The target is the bacterial thiamine biosynthesis protein ThiS.

Target sequence: MPTATIKLYSVLAQHLPPGAEKNTAPLQIDAATTVGGLIGSLNLPPQHCHLVLLNGVFVPPDARGSTPVRDGDALAIWPPVAGG

Starting nanobody, numbered sequentially along the chain: QVQLVESGGGMVQPGGSLRLSCAASGFTLYNYIMSWVRRAPGKGPEWVSTIFKGSDYASYADSVKGRFTISRDNAKNTLYLQMNSLKPEDTALYYCARIDPTEEGLILSHWGQGTQVTVSS

Here is the predicted structure of the unmutated complex.
Amino acid sequence: MPTATIKLYSVLAQHLPPGAEKNTAPLQIDAATTVGGLIGSLNLPPQHCHLVLLNGVFVPPDARGSTPVRDGDALAIWPPVAGG
Amino acid sequence: QVQLVESGGGMVQPGGSLRLSCAASGFTLYNYIMSWVRRAPGKGPEWVSTIFKGSDYASYADSVKGRFTISRDNAKNTLYLQMNSLKPEDTALYYCARIDPTEEGLILSHWGQGTQVTVSS
Repeated sequence: MPTATIKLYSVLAQHLPPGAEKNTAPLQIDAATTVGGLIGSLNLPPQHCHLVLLNGVFVPPDARGSTPVRDGDALAIWPPVAGG
Repeated sequence: QVQLVESGGGMVQPGGSLRLSCAASGFTLYNYIMSWVRRAPGKGPEWVSTIFKGSDYASYADSVKGRFTISRDNAKNTLYLQMNSLKPEDTALYYCARIDPTEEGLILSHWGQGTQVTVSS
């Protein structure tokens, strides 16, 4: 089963599925899964998705909808520094 | 040892331009999220601009969009802020900051002494 690792920090951690360890949870994906698709399906407020790293590489906002997430990938998301 | 040293500030009339520099040592700028932050007299820190690690993608506060440009020179390990069409409200102490992603969130891990920008007629 294809899976990715989702890591959500600060206020975004409240959106992790039950059973997550610290800031990390596995997530089932398919061939159509994109970074933007995961942000949407996890109900992450887009304004809080400030730093988005796919395997440590920054994904800018205009690329998120077209950037695929594949088996074994790690997606980490941080909100802005408080107030910003 | 991580160090950030800002320079290039000064006094300028409204409508003028300045280019701020931030010399970094102890780490490679390209591999880190870097920001400019400013403090006007009697106010708290205000985010100005960010350039993201491993890319040329940059973001700006609404108050400076179209007037300020963040950039870096990887060969010189130096961050820049080109400031055009300066206004009196841009008067502030400008800091170069390194932003570190942590389990607690994004934090300002290091900043310099700041460089003063004064815009007055």

All structures and effects on binding here are computed, not measured, and may be mistaken.

## Mutant 1

Problem: What follows from changing F to D at position 52 and K to I at position 53, both in the nanobody's CDR2?

Solution: The pair is predicted to be damaging, so the starting design remains the parent. Its F52 rests against target H50, L51 and F58, while K53 only grazes the target. The mutant cannot be placed reliably, but trading a ring for a charge beside nonpolar residues is a likely cost.

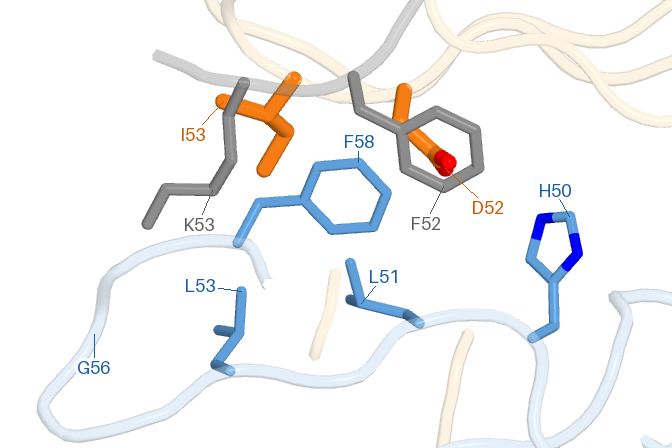
F to D at position 52 and K to I at position 53, with old side chains gray, new ones orange, and target H50, L51, L53, G56 and F58 blue. Each close-up shows one of several predicted models, with close polar atoms joined by dashes; a bond that most other predictions lack is treated as absent in the text.

## Mutant 2

Problem: Does T to V at position 102, in CDR3, matter?

Solution: This replacement is predicted to be damaging and is dropped. The parent's T102 makes a backbone hydrogen bond to target W78. Valine keeps the backbone and branched shape, so the lost hydroxyl may help organize the loop, though no dependable model of the mutant confirms this.

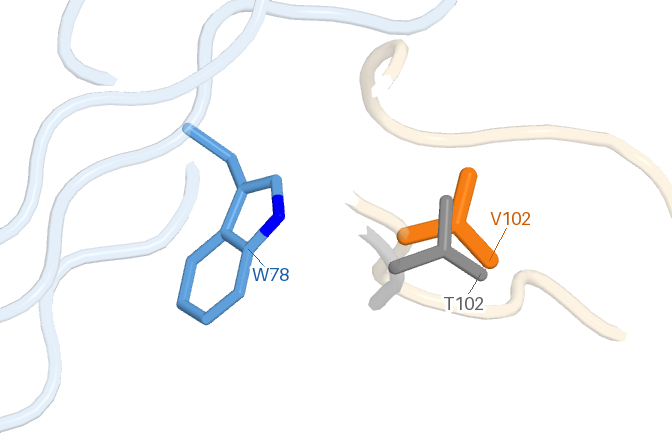
T to V at position 102, beside target W78.

## Mutant 3

Problem: How does the binder fare with F to T at position 52 and G to L at position 105?

Solution: The predicted effect is damaging, and the parent stays. Threonine probably cannot cover target H50, L51 and F58 as the ring does. Leucine also adds bulk where CDR3's G105 skims target S10 and W78. With the mutant's placement uncertain, either could be responsible.

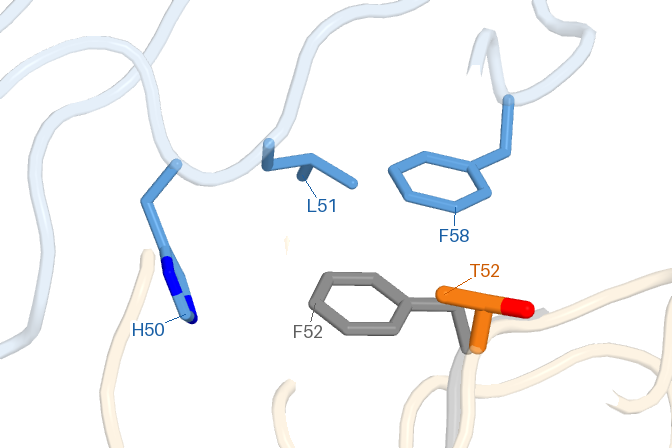
F to T at position 52, overlaid on the parent's pose with target H50, L51 and F58.

## Mutant 4

Problem: What about T to M at position 102 with L to V at position 106, both in CDR3?

Solution: Together they are predicted to be damaging, and neither is kept. Binder L106 nestles against target L51, W78 and V81, which a shorter valine may struggle to reach. Methionine might also disturb the backbone hydrogen bond from position 102 to target W78. The new contacts are unresolved.

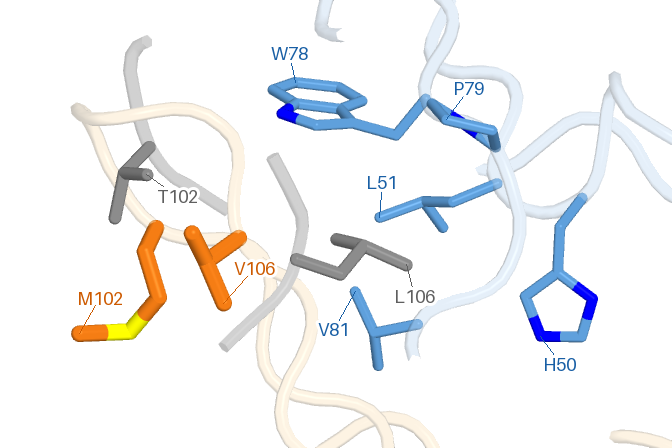
L to V at position 106 and T to M at position 102, near target H50, L51, W78, P79 and V81.

## Mutant 5

Problem: Suppose we change S to H at position 59 and G to V at position 105. What happens?

Solution: The combination is predicted to be damaging, leaving the parent in place. CDR2's S59 just brushes target H50, as binder G105 does target S10 and W78. Larger side chains may crowd these margins, or CDR3 may need glycine's flexibility, but there is no trustworthy pose to tell us.

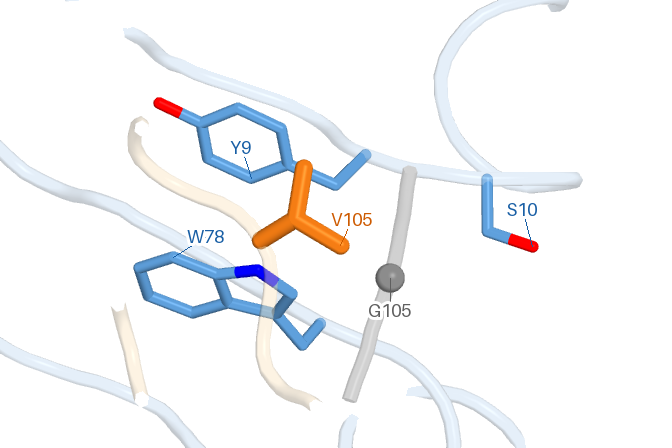
G to V at position 105, overlaid on the parent's pose with target Y9, S10 and W78.

## Mutant 6

Problem: What comes of F to V at position 52 with E to W at position 103?

Solution: This mutant is set aside, its replacements predicted to be damaging. In the parent, F52 covers target H50, L51 and F58, and CDR3's E103 leans on target Y9. Valine offers less packing surface and tryptophan demands more room, either a possible cause given that no clear binding arrangement emerges.

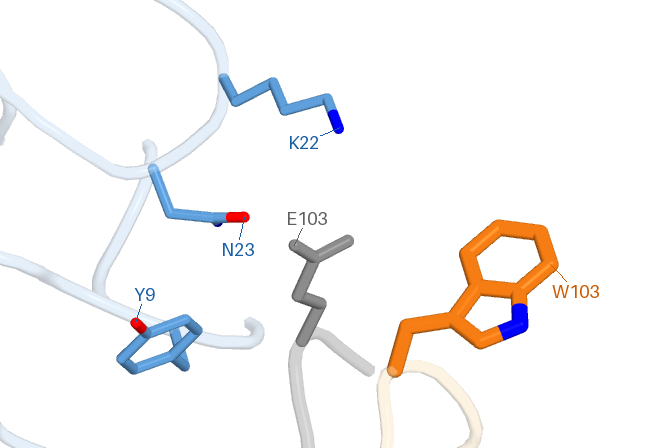
E to W at position 103, overlaid on the parent's pose with target Y9, K22 and N23.

## Mutant 7

Problem: How much difference does I to L at position 33, in CDR1, make?

Solution: It is predicted to be strongly advantageous, and this mutant becomes the parent. Both residues contact target L51, so the contacts alone do not explain the gain. Leucine branches one carbon farther from the backbone, which may let the same nonpolar bulk fit more comfortably.

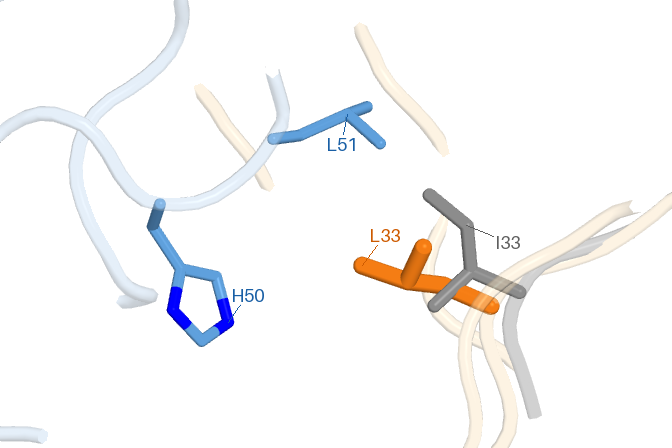
I to L at position 33, beside target H50 and L51.

## Mutant 8

Problem: What if L to I at position 33 comes with G to D at position 105?

Solution: The prediction is severely damaging, so L33 and G105 stay. The parent meets target L51 through L33 and passes close to target S10 and W78 at G105; the mutant has no reliable pose. Undoing the previous gain could explain the loss, leaving aspartate's own effect unknown.

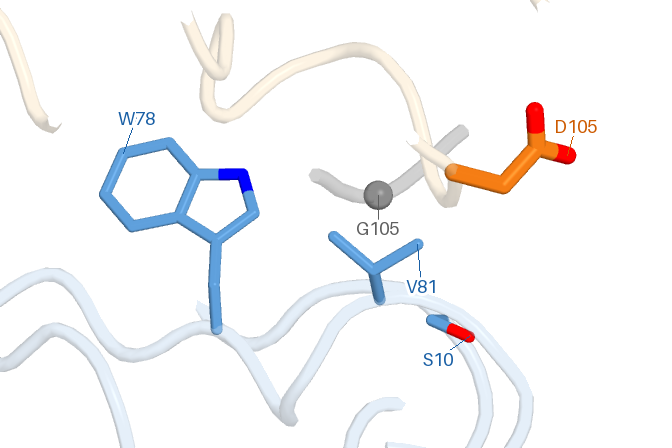
G to D at position 105, overlaid on the parent's pose with target S10, W78 and V81.

## Mutant 9

Problem: How does CDR3 take P to A at position 101 and L to Y at position 106?

Solution: These replacements are predicted to be highly damaging and are discarded. Binder P101 and L106 both press against target L51 and W78, with L106 also reaching target V81. Alanine may loosen the loop and tyrosine may overfill the space, although the mutant's contacts cannot be assigned.

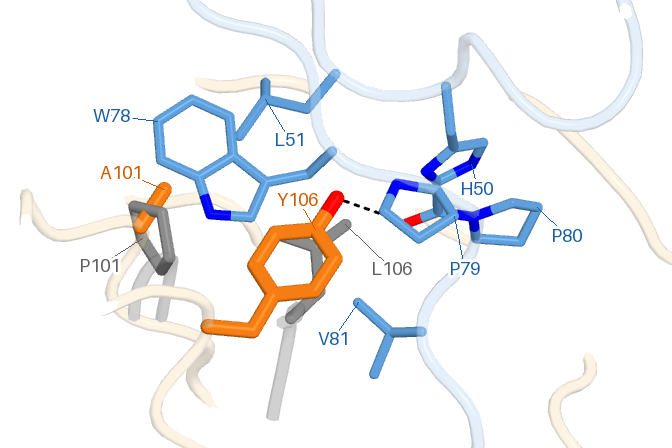
L to Y at position 106 and P to A at position 101, near target residues including L51, W78 and V81.

## Mutant 10

Problem: What does one aromatic for another, Y to W at position 57, do in CDR2?

Solution: Tryptophan is predicted to be damaging, and the parent keeps tyrosine. Either ring lies against target F58, P60 and P61, so no lost partner accounts for the result. Perhaps the larger indole sits less well on the prolines.

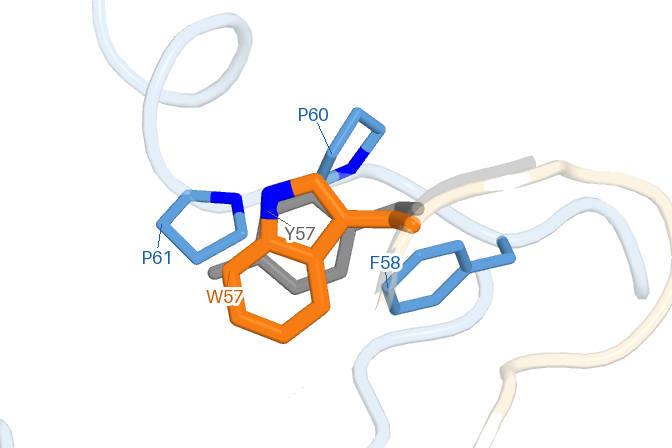
Y to W at position 57, with target F58, P60 and P61.

## Mutant 11

Problem: Where do Y to R at position 30 and K to P at position 53 lead?

Solution: Predicted to be advantageous, the pair enters the parent. Binder K53 only skirts target L53, G56 and F58, whereas P53 settles against target L51. Position 30, in CDR1, has no lasting contact before or after. Proline's nonpolar ring and stiffer backbone offer a plausible explanation, but neither replacement is tested alone.

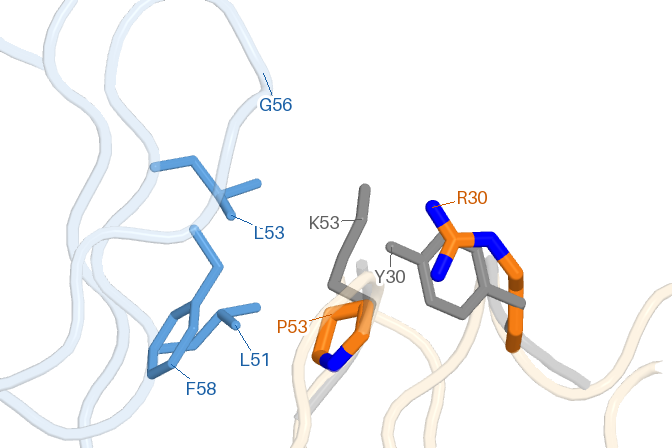
K to P at position 53 and Y to R at position 30, with target L51, L53, G56 and F58.

## Mutant 12

Problem: What should we expect from N to G at position 31 and L to Y at position 108?

Solution: The combination is predicted to be advantageous, and both are carried forward. CDR3's L108 touches target V81 in the starting design but has no steady partner in this parent. Y108 makes that contact, perhaps through its longer reach. Neither residue at CDR1 position 31 holds a target contact, yet glycine could contribute through loop shape.

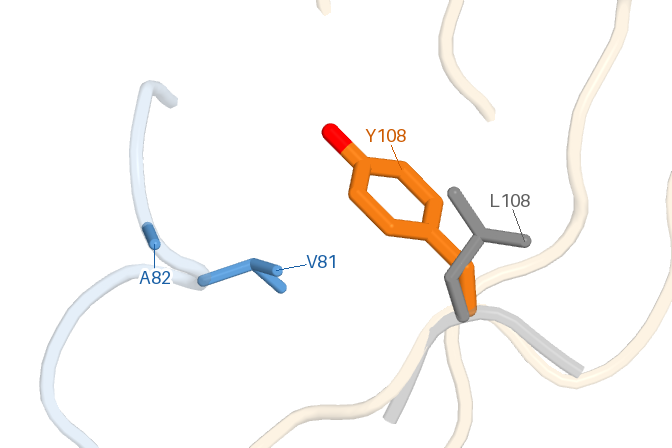
L to Y at position 108, near target V81 and A82.

## Mutant 13

Problem: What is the effect of F to I at position 52 with G to F at position 105?

Solution: It is predicted to be very damaging, and the parent stands. Isoleucine is nonpolar but lacks the flat face that F52 offers target H50, L51 and F58. A ring at position 105 might crowd target S10 and W78. The mutant finds no convincing pose, and the two effects cannot be separated.

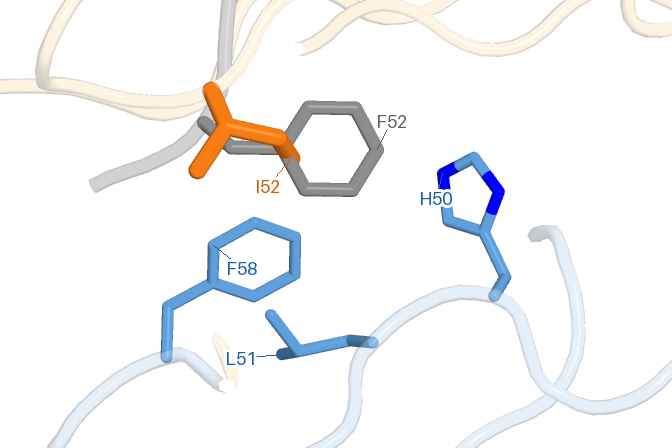
F to I at position 52, with target H50, L51 and F58.

## Mutant 14

Problem: How do L to K at position 33 and Y to L at position 108 play out?

Solution: They are predicted to be strongly damaging, so neither is adopted. K33 lies against target H50 and hydrogen bonds to it and to the backbone of target G84, but L33's packing against target L51 is gone. Target V81 also loses contact with binder positions 108 and 99. The new bonds apparently cannot repay the lost packing and the likely cost of taking lysine out of water.

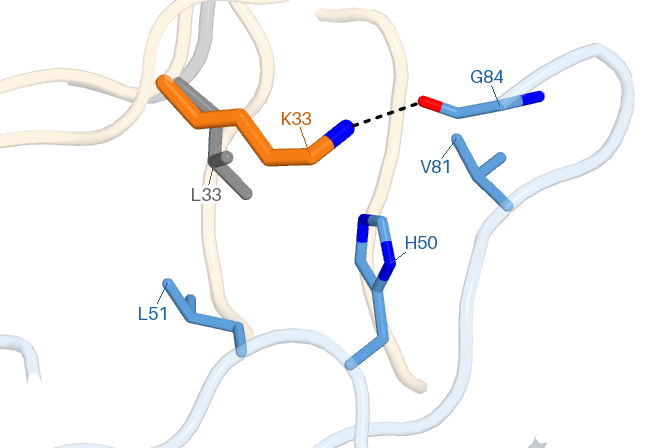
L to K at position 33, with target H50, L51, V81 and G84.

## Mutant 15

Problem: What does E to H at position 104, in CDR3, do?

Solution: Histidine is predicted to be tolerated, with essentially no change, and the parent retains E104. Both side chains make only glancing contact with target S10, suggesting that the negative charge here contributes little.

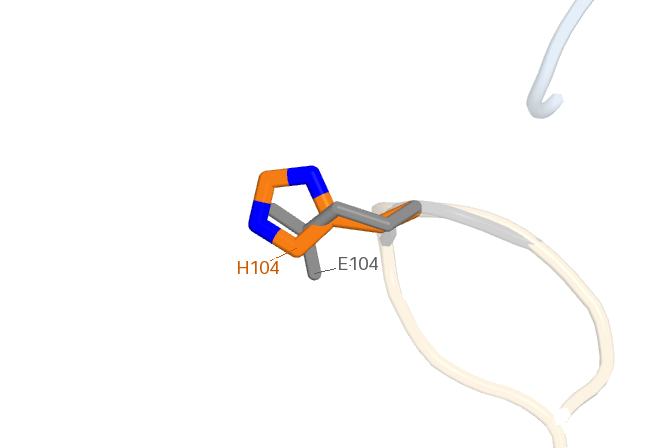
E to H at position 104, with no target residue near enough to draw.

## Mutant 16

Problem: How does the isomer swap L to I at position 106 turn out?

Solution: The swap is predicted to be severely damaging, so leucine stays. Both isomers touch target L51, W78 and V81, but the mutant loses the contact between binder I99 and target V81. Branching next to the backbone may shift CDR3 enough to spoil packing elsewhere in the loop.

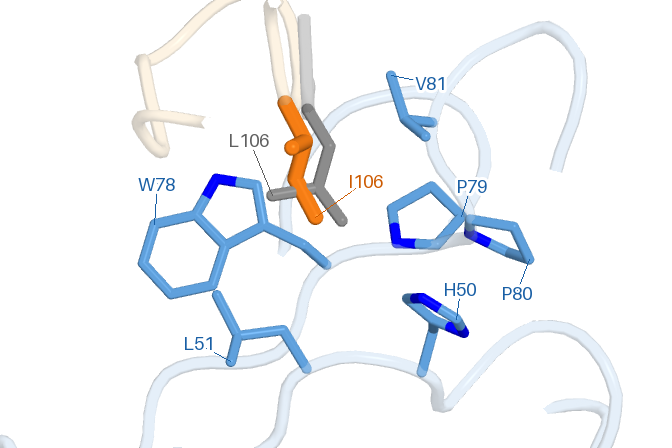
L to I at position 106, among target H50, L51, W78, P79, P80 and V81.

## What ThiS asks of a binder

The best design is mutant 12, predicted to be far better than the start and differing from it by R30, G31, L33, P53 and Y108.

Its sequence: QVQLVESGGGMVQPGGSLRLSCAASGFTLRGYLMSWVRRAPGKGPEWVSTIFPGSDYASYADSVKGRFTISRDNAKNTLYLQMNSLKPEDTALYYCARIDPTEEGLIYSHWGQGTQVTVSS

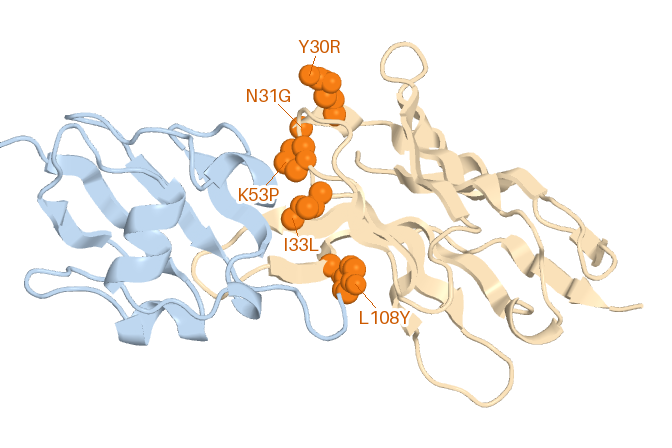
The whole final complex, with the target pale blue, the binder pale orange, and side chains that differ from the start as orange spheres.

The predictions favor closely fitted nonpolar packing around target L51, F58, W78 and V81. In the binder's CDR1, that means leucine at position 33, the only gain traced to a single replacement. In CDR2, they favor phenylalanine at 52 across target H50, L51 and F58, and tyrosine at 57 against target F58, P60 and P61.

In CDR3, P101 and L106 cover target L51 and W78, T102 supplies a backbone hydrogen bond, E103 meets target Y9, and I99 joins L106 at target V81. Proline at binder position 53 and tyrosine at 108 extend the packing, though each is favored only as part of a pair.

The predictions argue against isoleucine at binder position 33 or 106, valine at 102 and tryptophan at 57, conservative as these look. Mutants that remove the ring at 52, put lysine at 33 or give G105 a side chain also lose, always alongside another replacement. On this surface, side-chain shape appears to matter as much as chemical class.